Reshaping a minibinder for a GNAT family acetyltransferase

Our target was an acetyltransferase (GNAT) family protein from Burkholderiaceae.

Target sequence: MSANIAAGGQITGRIQIRRLETAAEVADAFPLMHQLRPHLADAAELVTRWRRQTGDGYHLAGLWDGERLVALAGYRFADNLIVGHHTYVDDLVTDANARSGGYGRQLMDWLKAETKAAGCTELVLDTPLTNVLGHRFYYRNGLLARALRFYFPID

Starting minibinder: MLEEILDEILEEFFKTGDEKKLLEFLKLAIEYPDEKEIFLKMYKKFRKKYPNKPSRAFKVYQIVKVLFGYTDEEMDS

Co-folded model of the target and the binder:
């Protein structure tokens, strides 16, 4: 990233990472979240689900490059007997049109810092077995793979 | 020397299963991406050295394969 612009120019790109706090902000995130969750019908559904999940400790954070929202992380802090107090990352997506910007790494680093600040000892997530690019991304960001996730559909 | 460091790390990991050693291996693989052939070589060495530790070999296999983009054939040769 260019650090400085002389007279007659300006710094391109300015990274800000923070939680989305309002329904309007969450609605504006729908096009990006929809890349990860195409089953969501519209922004209103995303806002409705966000409100419900917030009651269970869910946080949605965004990464802006200037005014462009280019990555999202949905996460929560949890406790279980396996890992103790930890961050679980439910959703992680970078804009398909912006992937060369290194935004995924920056958002992951922010999540690790949030995890440490919350007194957690681990940051944990799951990803599909077929998500080969995601597996490489997580290893490159220092995550180890530990377990398979199994499911059985009810009804 | 990277090989000597990896030898010590993998020896301890294959003997103990200590995830801290696996993390050290991963951190070096991230730090030295241009040295991927050394990591593959060391995986193959330790797979042979510890044939009775297939789950530990598998964890190292997955890191080397996925991080460096090797095929199963390249890993198995």
């Amino acid at each position: 990233m260019s650090a400085n612009i002389a007279a007659g120019g300006q710094i391109t790109g300015r990274i800000q990472i923070r939680r989305l706090e309002t329904a309007a902000e969450v609605a504006d995130a729908f096009p990006l979240m929809h890349q990860l969750r195409p089953h969501l019908a519209d922004a209103a559904e995303l806002v409705t689900r966000w409100r419900r999940q917030t009651g269970d400790g869910y946080h949605l954070a965004g990464l802006w490059d200037g005014e462009r929202l280019v990555a999202l992380a949905g996460y929560r802090f949890a406790d279980n007997l396996i890992v103790g107090h930890h961050t679980y990352v439910d959703d992680l997506v970078t804009d398909a049109n912006a992937r060369s910007g290194g935004y995924g790494r920056q958002l992951m680093d922010w999540l690790k810092a949030e995890t440490k600040a919350a007194g957690c000892t681990e940051l944990v997530l799951d990803t599909p077995l077929t998500n080969v690019l995601g597996h490489r991304f997580y290893y490159r960001n220092g995550l180890l793979a530990r377990a398979l996730r199994f499911y059985f559909p009810i009804d | 020397m990277l090989e000597e460091i990896l030898d010590e790390i993998l020896e301890e990991f294959f003997k103990t299963g200590d995830e801290k050693k696996l993390l050290e291996f991963l951190k070096l693989a991230i730090e030295y991406p241009d040295e991927k052939e050394i990591f593959l070589k060391m995986y193959k060495k330790f797979r042979k050295k510890y044939p009775n530790k297939p789950s530990r070999a598998f964890k190292v296999y997955q890191i080397v394969k996925v991080l460096f983009g090797y095929t199963d054939e390249e890993m198995d040769s």

Every structure and binding effect here came from computer prediction, not measurement.

Round one made two swaps in the starting binder, our first reference: Glu19Arg and Ile30Lys. Glu19 had formed a salt bridge with target Arg146, and Ile30 had rested against target Arg140. Predicted binding was weaker, and no reliable pose emerged. Both swaps put positive charge near a target arginine, so repulsion was a plausible cause.

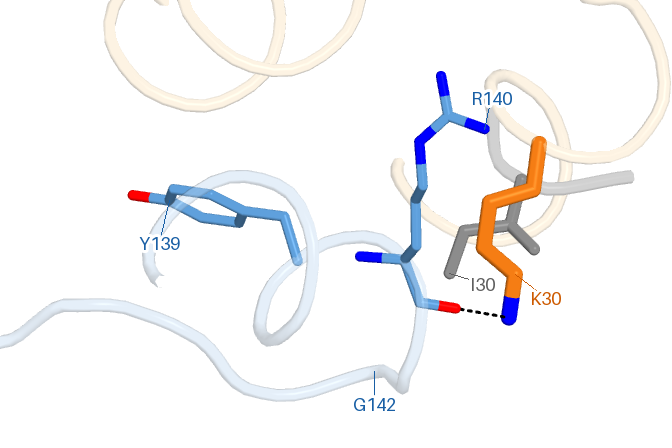
Ile30Lys, with the old side chain in gray, the new one in orange, and target Tyr139, Arg140 and Gly142 in blue. The close-ups each come from a single predicted structure, whose polar contacts are dashed; some don't hold up in repeat predictions, and the text doesn't count them.

In round two came Gln62Ile and Gly69Gln. Gln62 had only grazed target Tyr139, while Gly69, in a loop, had no lasting contact. The pair ranked lower and was dropped. With the binder's placement uncertain, no contacts could explain why.

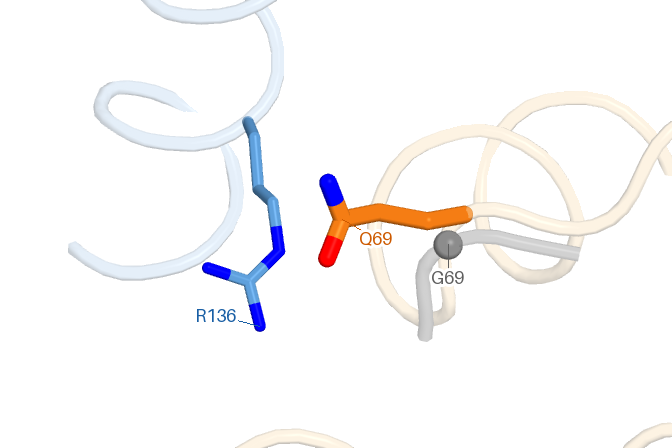
Gly69Gln, shown with target Arg136.

Round three combined Glu19Leu, Leu26Phe, Ile63Val and Leu67Asn. In the binder's second helix, Glu19 had paired with target Arg146, and Leu26 had covered target Tyr139, Gly142 and Leu144. In its fourth, Ile63 had met target Tyr139, and Leu67 target Arg140. The variant was predicted to bind worse and had no trustworthy pose. Removing a charge while reshaping several hydrophobic contacts may have spoiled the fit.

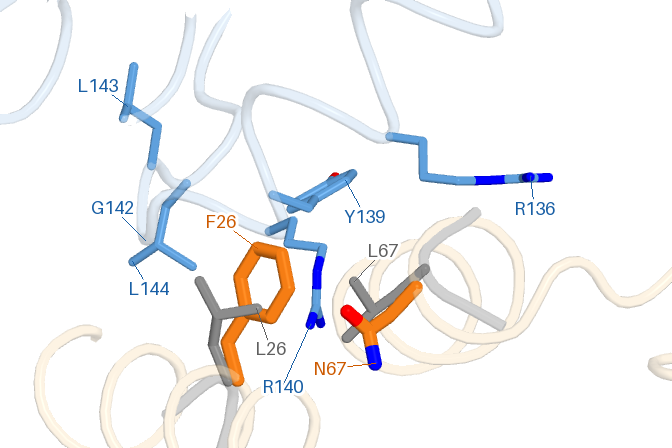
Leu26Phe and Leu67Asn laid onto the earlier pose, with target Arg136, Tyr139, Arg140, Gly142, Leu143 and Leu144.

Round four was a single swap, Gln62His, at the glutamine that brushed target Tyr139. Predicted binding was stronger, and this became the reference. His62 lay against the tyrosine and hydrogen-bonded to it. A flat, polar ring probably suited a partner offering both an aromatic face and a hydroxyl group.

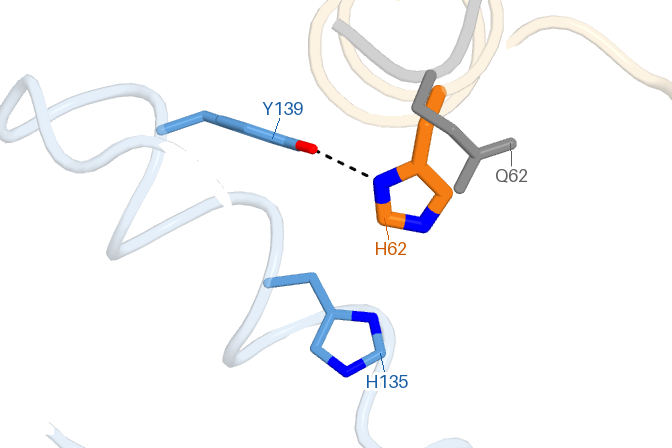
Gln62His, with target His135 and Tyr139.

Round five added Ile63Met and Gly69Asp. Ile63 had leaned on target Tyr139, and Gly69 had just reached target Arg136. The design ranked higher, so both swaps stayed. Met63 kept the tyrosine contact, while Asp69 settled against Arg136 and formed a salt bridge. That charge pairing was an appealing explanation, although the flexible methionine may also have helped.

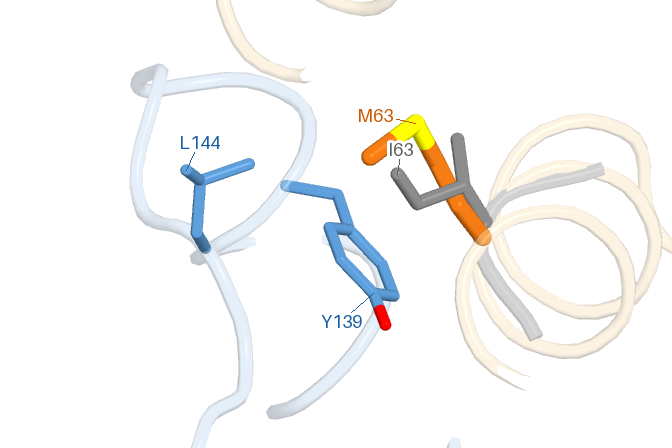
Ile63Met, with target Tyr139 and Leu144.

Round six tried Leu26Asp and Val66Ile. Leu26 had spanned target Tyr139, Gly142 and Leu144. Val66 had nestled against target His135, Arg136 and Tyr139, with a backbone hydrogen bond to Arg136. This variant ranked lower than the reference. Ile66 preserved the valine's contacts, but Asp26 kept only Leu144. That suggested a cost for putting a short, charged group on a hydrophobic patch, though neither swap was tested alone.

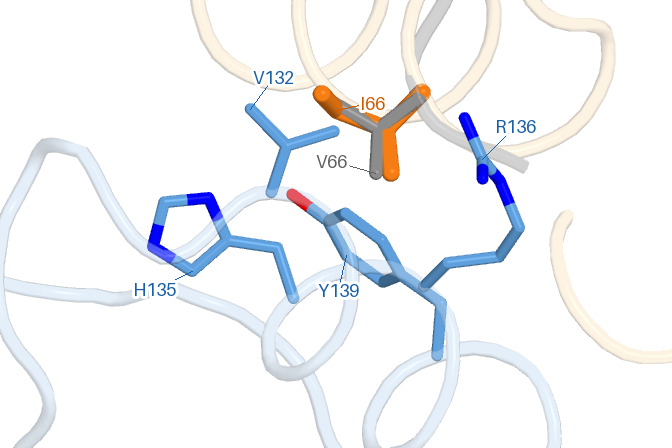
Val66Ile, with target Val132, His135, Arg136 and Tyr139.

Round seven brought Glu19Arg, Leu26Phe, Leu67Ile and Asp69Thr. Glu19 had by now only skimmed target Leu144 and Arg146, and Leu26 had occupied its usual patch. Leu67 had touched target Tyr139 and Arg140, and Asp69 had bridged to target Arg136. Predicted binding was far weaker, with no dependable pose. The loss of two acids facing arginines could have contributed, as could the altered hydrophobic shapes.

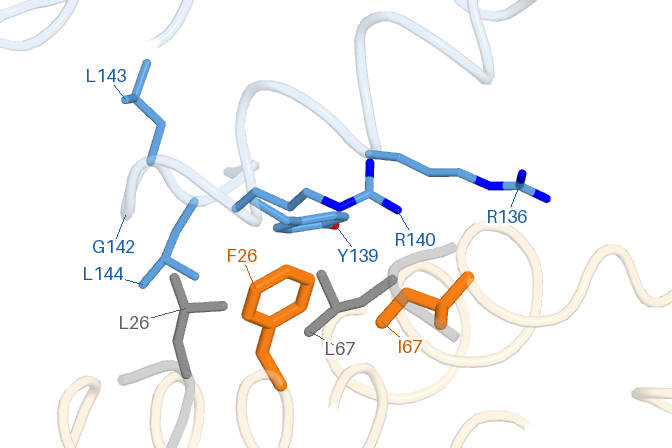
Leu26Phe and Leu67Ile, with target Arg136, Tyr139, Arg140, Gly142, Leu143 and Leu144.

In round eight the swaps were Leu22Val, His62Thr, Met63His and Val66Ile. Leu22 had sat against target Leu144, and the other three had all contacted target Tyr139. The design was predicted to bind far worse and could not be placed with confidence. Changing so many of the tyrosine's neighbors may have disrupted the fit around its ring.

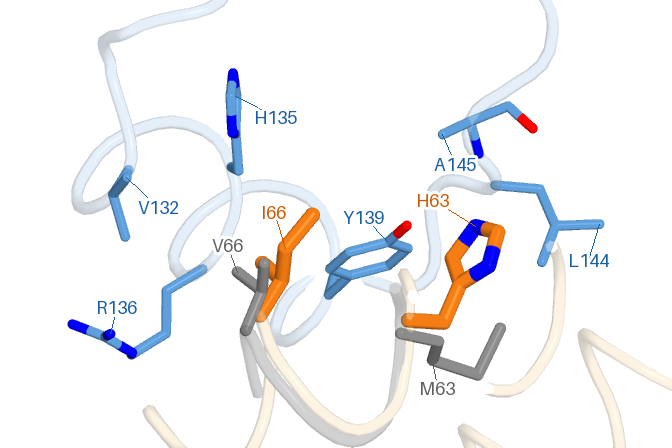
Val66Ile and Met63His laid onto the earlier pose, with target Val132, His135, Arg136, Tyr139, Leu144 and Ala145.

Round nine made Leu23Lys, Met42Gln, Phe58Leu and Lys59Gln. Of the old residues, only Leu23 had held a steady contact, with target Leu144. The variant was predicted to bind better, and all four swaps entered the reference. Lys23 hardly reached Leu144, but binder Glu19 now lay against it, and Gln59 brushed target Ala145. These small shifts did not clearly explain the gain.

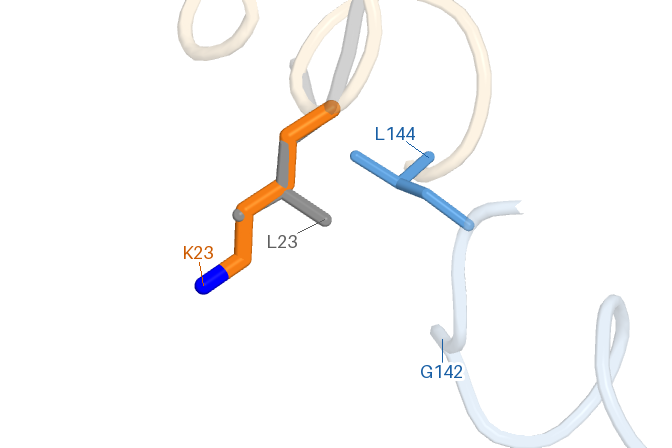
Leu23Lys, with target Gly142 and Leu144.

Round ten joined Leu26Asn and Ile38Leu with two reversions, Met63Ile and Asp69Gly. Leu26 and Met63 had shared target Tyr139, Asp69 had paired with target Arg136, and Ile38 had no steady partner. The result ranked far lower. Asn26 hydrogen-bonded to the Tyr139 backbone but rested only on target Leu144, which binder Glu19 no longer pressed against. Ile63 still met the tyrosine, while Gly69 lost the salt bridge. One new hydrogen bond apparently could not repay those losses.

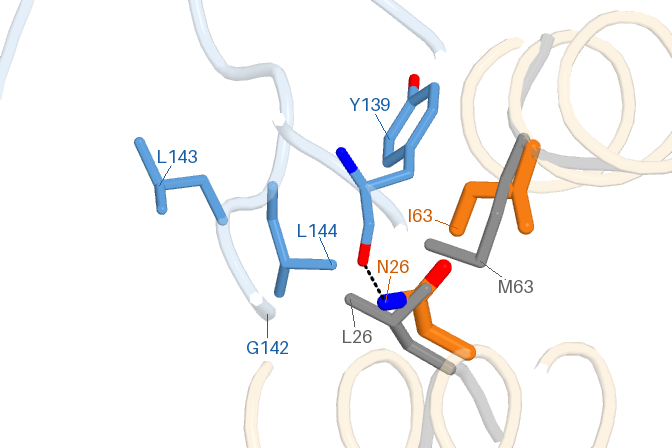
Leu26Asn and Met63Ile, with target Tyr139, Gly142, Leu143 and Leu144.

Round eleven combined Leu26Asn with Ile30Val, Tyr61Lys and His62Gln. Leu26 had covered its patch, Ile30 had met target Arg140, His62 had engaged target His135 and Tyr139, and Tyr61 had no stable contact. Predicted binding was weaker. Asn26 behaved as before, Val30 kept Arg140, and Gln62 touched Tyr139 without a hydrogen bond. Binder Gln59 gained a hydrogen bond to the backbone of target Ala145, but reduced packing, including at binder Glu19 and Asp69, probably outweighed it.

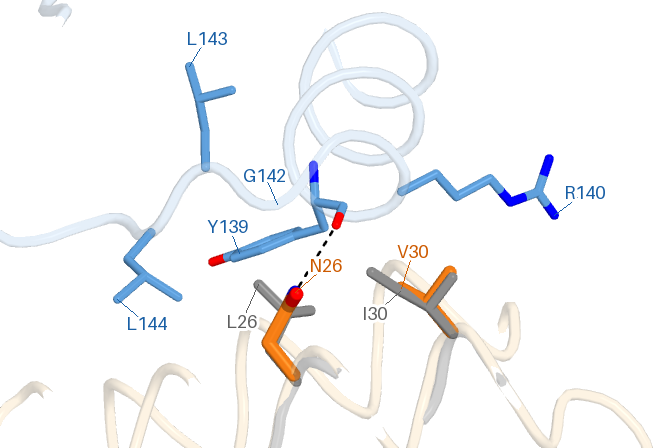
Leu26Asn and Ile30Val, with target Tyr139, Arg140, Gly142, Leu143 and Leu144.

Round twelve paired Glu19Gln with Leu26Val. Both old residues had lain on target Leu144, with Glu19 also bridging to target Arg146 and Leu26 reaching target Tyr139 and Gly142. This design was predicted to bind far worse. Gln19 and Val26 made only glancing contacts, and the salt bridge was gone. Swaps that looked conservative had removed charge and reach, and either could have mattered.

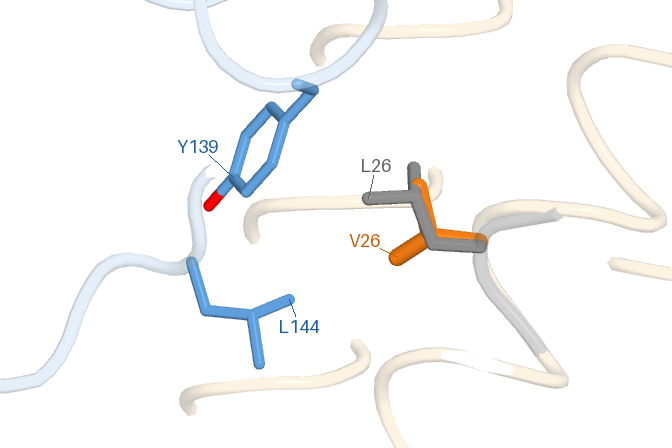
Leu26Val, with the old binder laid onto the new pose beside target Tyr139 and Leu144.

Round thirteen tested Ile5Met in the binder's first helix, where the isoleucine had no steady target contact. Predicted binding was essentially unchanged, and the reference stood. The methionine likewise stayed clear of the target.

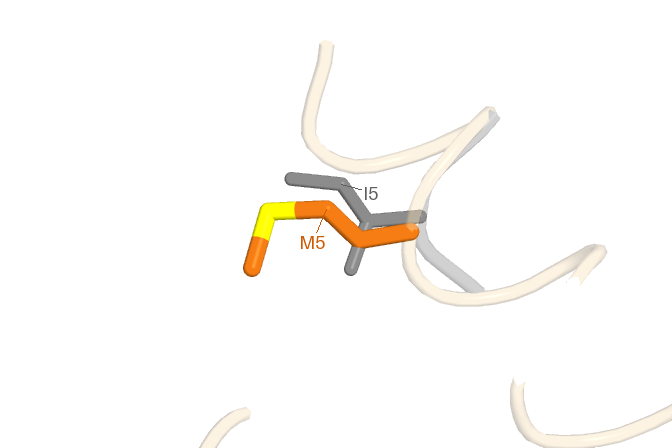
Ile5Met, with no target residue near enough to draw.

Round fourteen tested Pro54Val in the fourth helix, at another residue without a steady target contact. It ranked higher and was carried forward. Val54 did not engage the target either, but binder His62 gained a hydrogen bond to target His135. Replacing the rigid proline may have let the helix settle differently, an indirect effect the contacts could not establish.

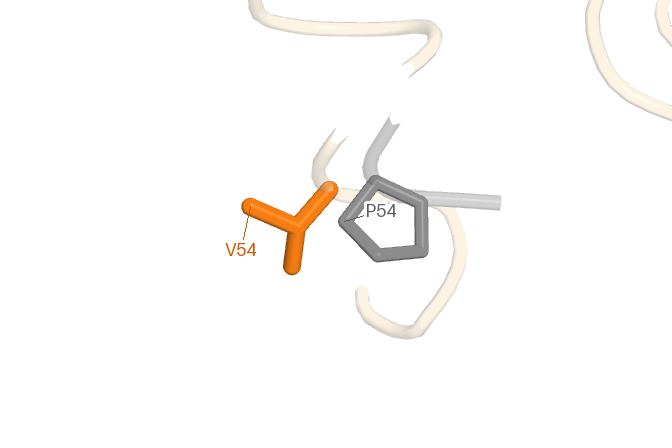
Pro54Val, with no target residue close enough to show.

In round fifteen, Val66Gly changed the residue seated against target His135, Arg136 and Tyr139. Predicted binding became far weaker. Gly66 made only faint contacts, and the pose shifted. Binder His62 lost its hydrogen bond to His135 and Asp69 its salt bridge, while binder Tyr70 found target Val132 and Leu133, and binder Leu67 made a backbone hydrogen bond to Arg136. The valine had probably held the helix in position, and glycine may also have loosened the helix itself.

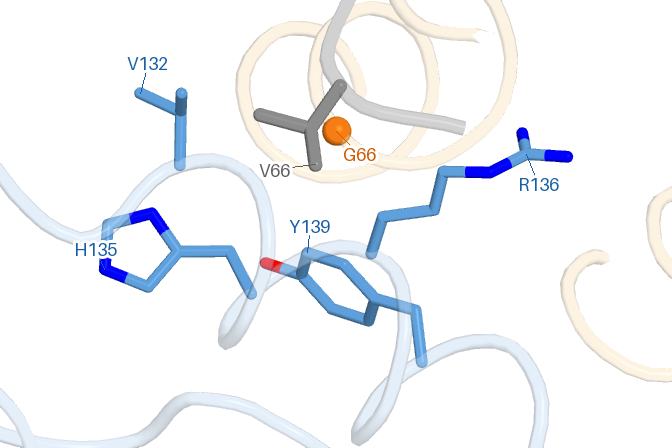
Val66Gly, with target Val132, His135, Arg136 and Tyr139.

Round sixteen made Lys36Gly and Ser55Gly, in the third and fourth helices, where neither old residue had consistently touched the target. The design was predicted to bind better and became the reference. The glycines made no steady contacts either. Elsewhere, binder Gln59 gained a hydrogen bond to the backbone of target Ala145, while Asp69 kept its salt bridge to target Arg136 but lost its close packing. A subtle repositioning was possible, though the cause remained unclear.

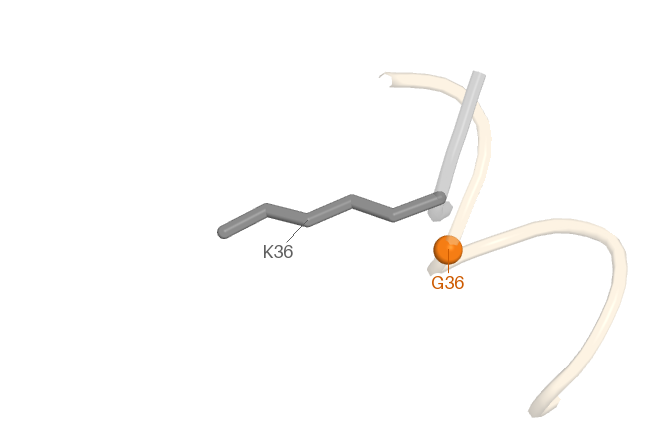
Lys36Gly, with no target residue within drawing range.

Round seventeen tried Met63Val, where the methionine had rested on target Tyr139. It ranked lower. Val63 still touched the tyrosine, so the contacts alone gave no explanation. Perhaps the longer, unbranched methionine molded to the ring better.

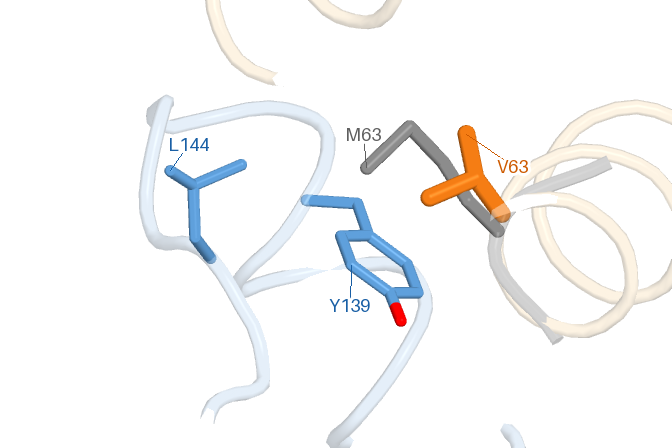
Met63Val, with target Tyr139 and Leu144.

Round eighteen combined Val66Ile and Leu67Asp. Both old residues had lain against target Tyr139, with Val66 also meeting target His135 and Arg136. Predicted binding was far weaker, and the pose was unreliable. Since Ile66 had kept its contacts in round six, suspicion fell on the charge replacing Leu67, though the isoleucine could not be cleared.

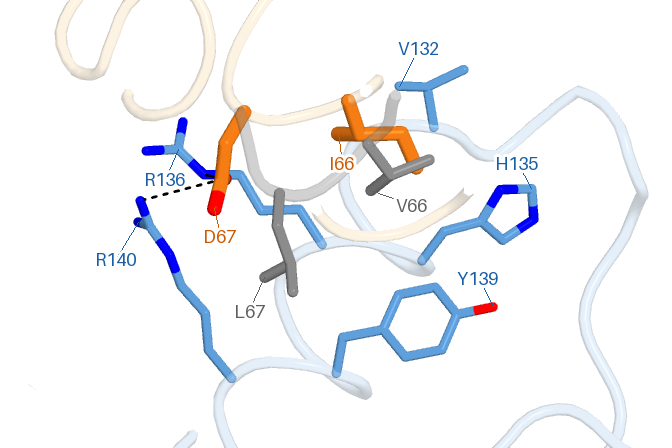
Val66Ile and Leu67Asp, with target Val132, His135, Arg136, Tyr139 and Arg140.

Round nineteen made Gln59Trp, at the glutamine hydrogen-bonded to the backbone of target Ala145. The variant was predicted to bind worse. Trp59 merely skimmed target Ala145 and Arg146, so the bulky ring seemed to cost a hydrogen bond and offer little packing in return.

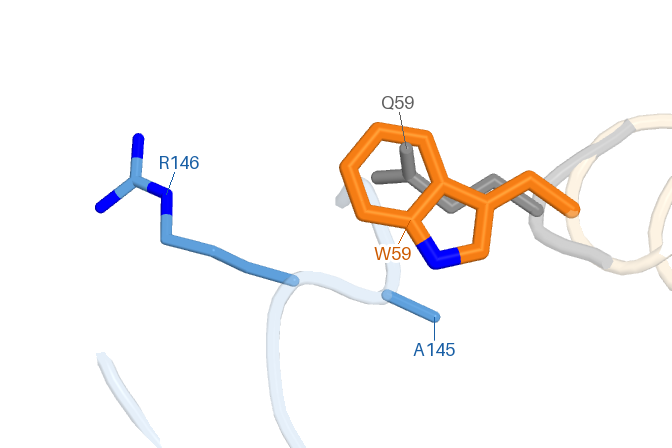
Gln59Trp, with target Ala145 and Arg146.

The best design overall was therefore the reference from round sixteen. It carried Leu23Lys, Lys36Gly, Met42Gln, Pro54Val, Ser55Gly, Phe58Leu, Lys59Gln, Gln62His, Ile63Met and Gly69Asp. It ranked far higher than the start, and its interface was predicted with confidence.

Final sequence: MLEEILDEILEEFFKTGDEKKLKEFLKLAIEYPDEGEIFLKQYKKFRKKYPNKVGRALQVYHMVKVLFDYTDEEMDS

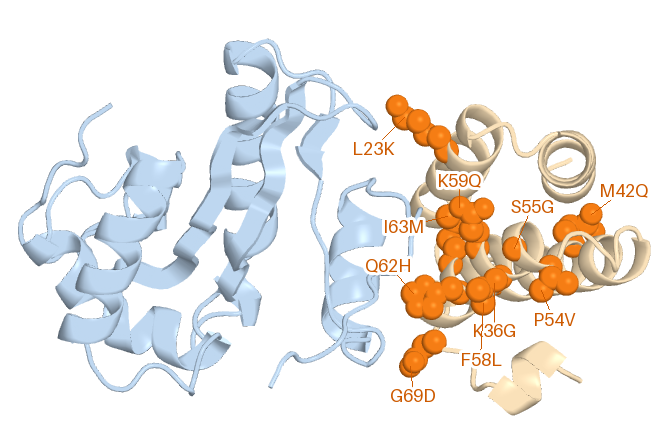
The final complex, with the target in pale blue, the binder in pale orange, and side chains that differ from the start as orange spheres.

So what did this target want from a binder? The predictions favored a close hydrophobic fit around target Tyr139, supplied by binder Leu26, Met63, Val66 and Leu67, and flanked by binder Leu22 on target Leu144 and Ile30 on target Arg140. Single swaps gave the clearest evidence, preferring valine to glycine at binder position 66, methionine to valine at 63, and histidine to glutamine at 62, where the ring finally hydrogen-bonded to both target His135 and Tyr139. Valine also beat proline at 54, without any steady target contact.

Around that center, the predictions favored acids facing arginines, with binder Glu19 at target Arg146 and Asp69 at target Arg136, and a glutamine at binder position 59 to reach the target backbone. They argued against removing the side chain at 66, shortening it at 63, or placing tryptophan at 59. More tentatively, because these swaps came in groups, they argued against losing either acid, adding positive charge near the target's arginines, putting polar residues at 67, or trading Leu26 for something shorter, bulkier or more polar.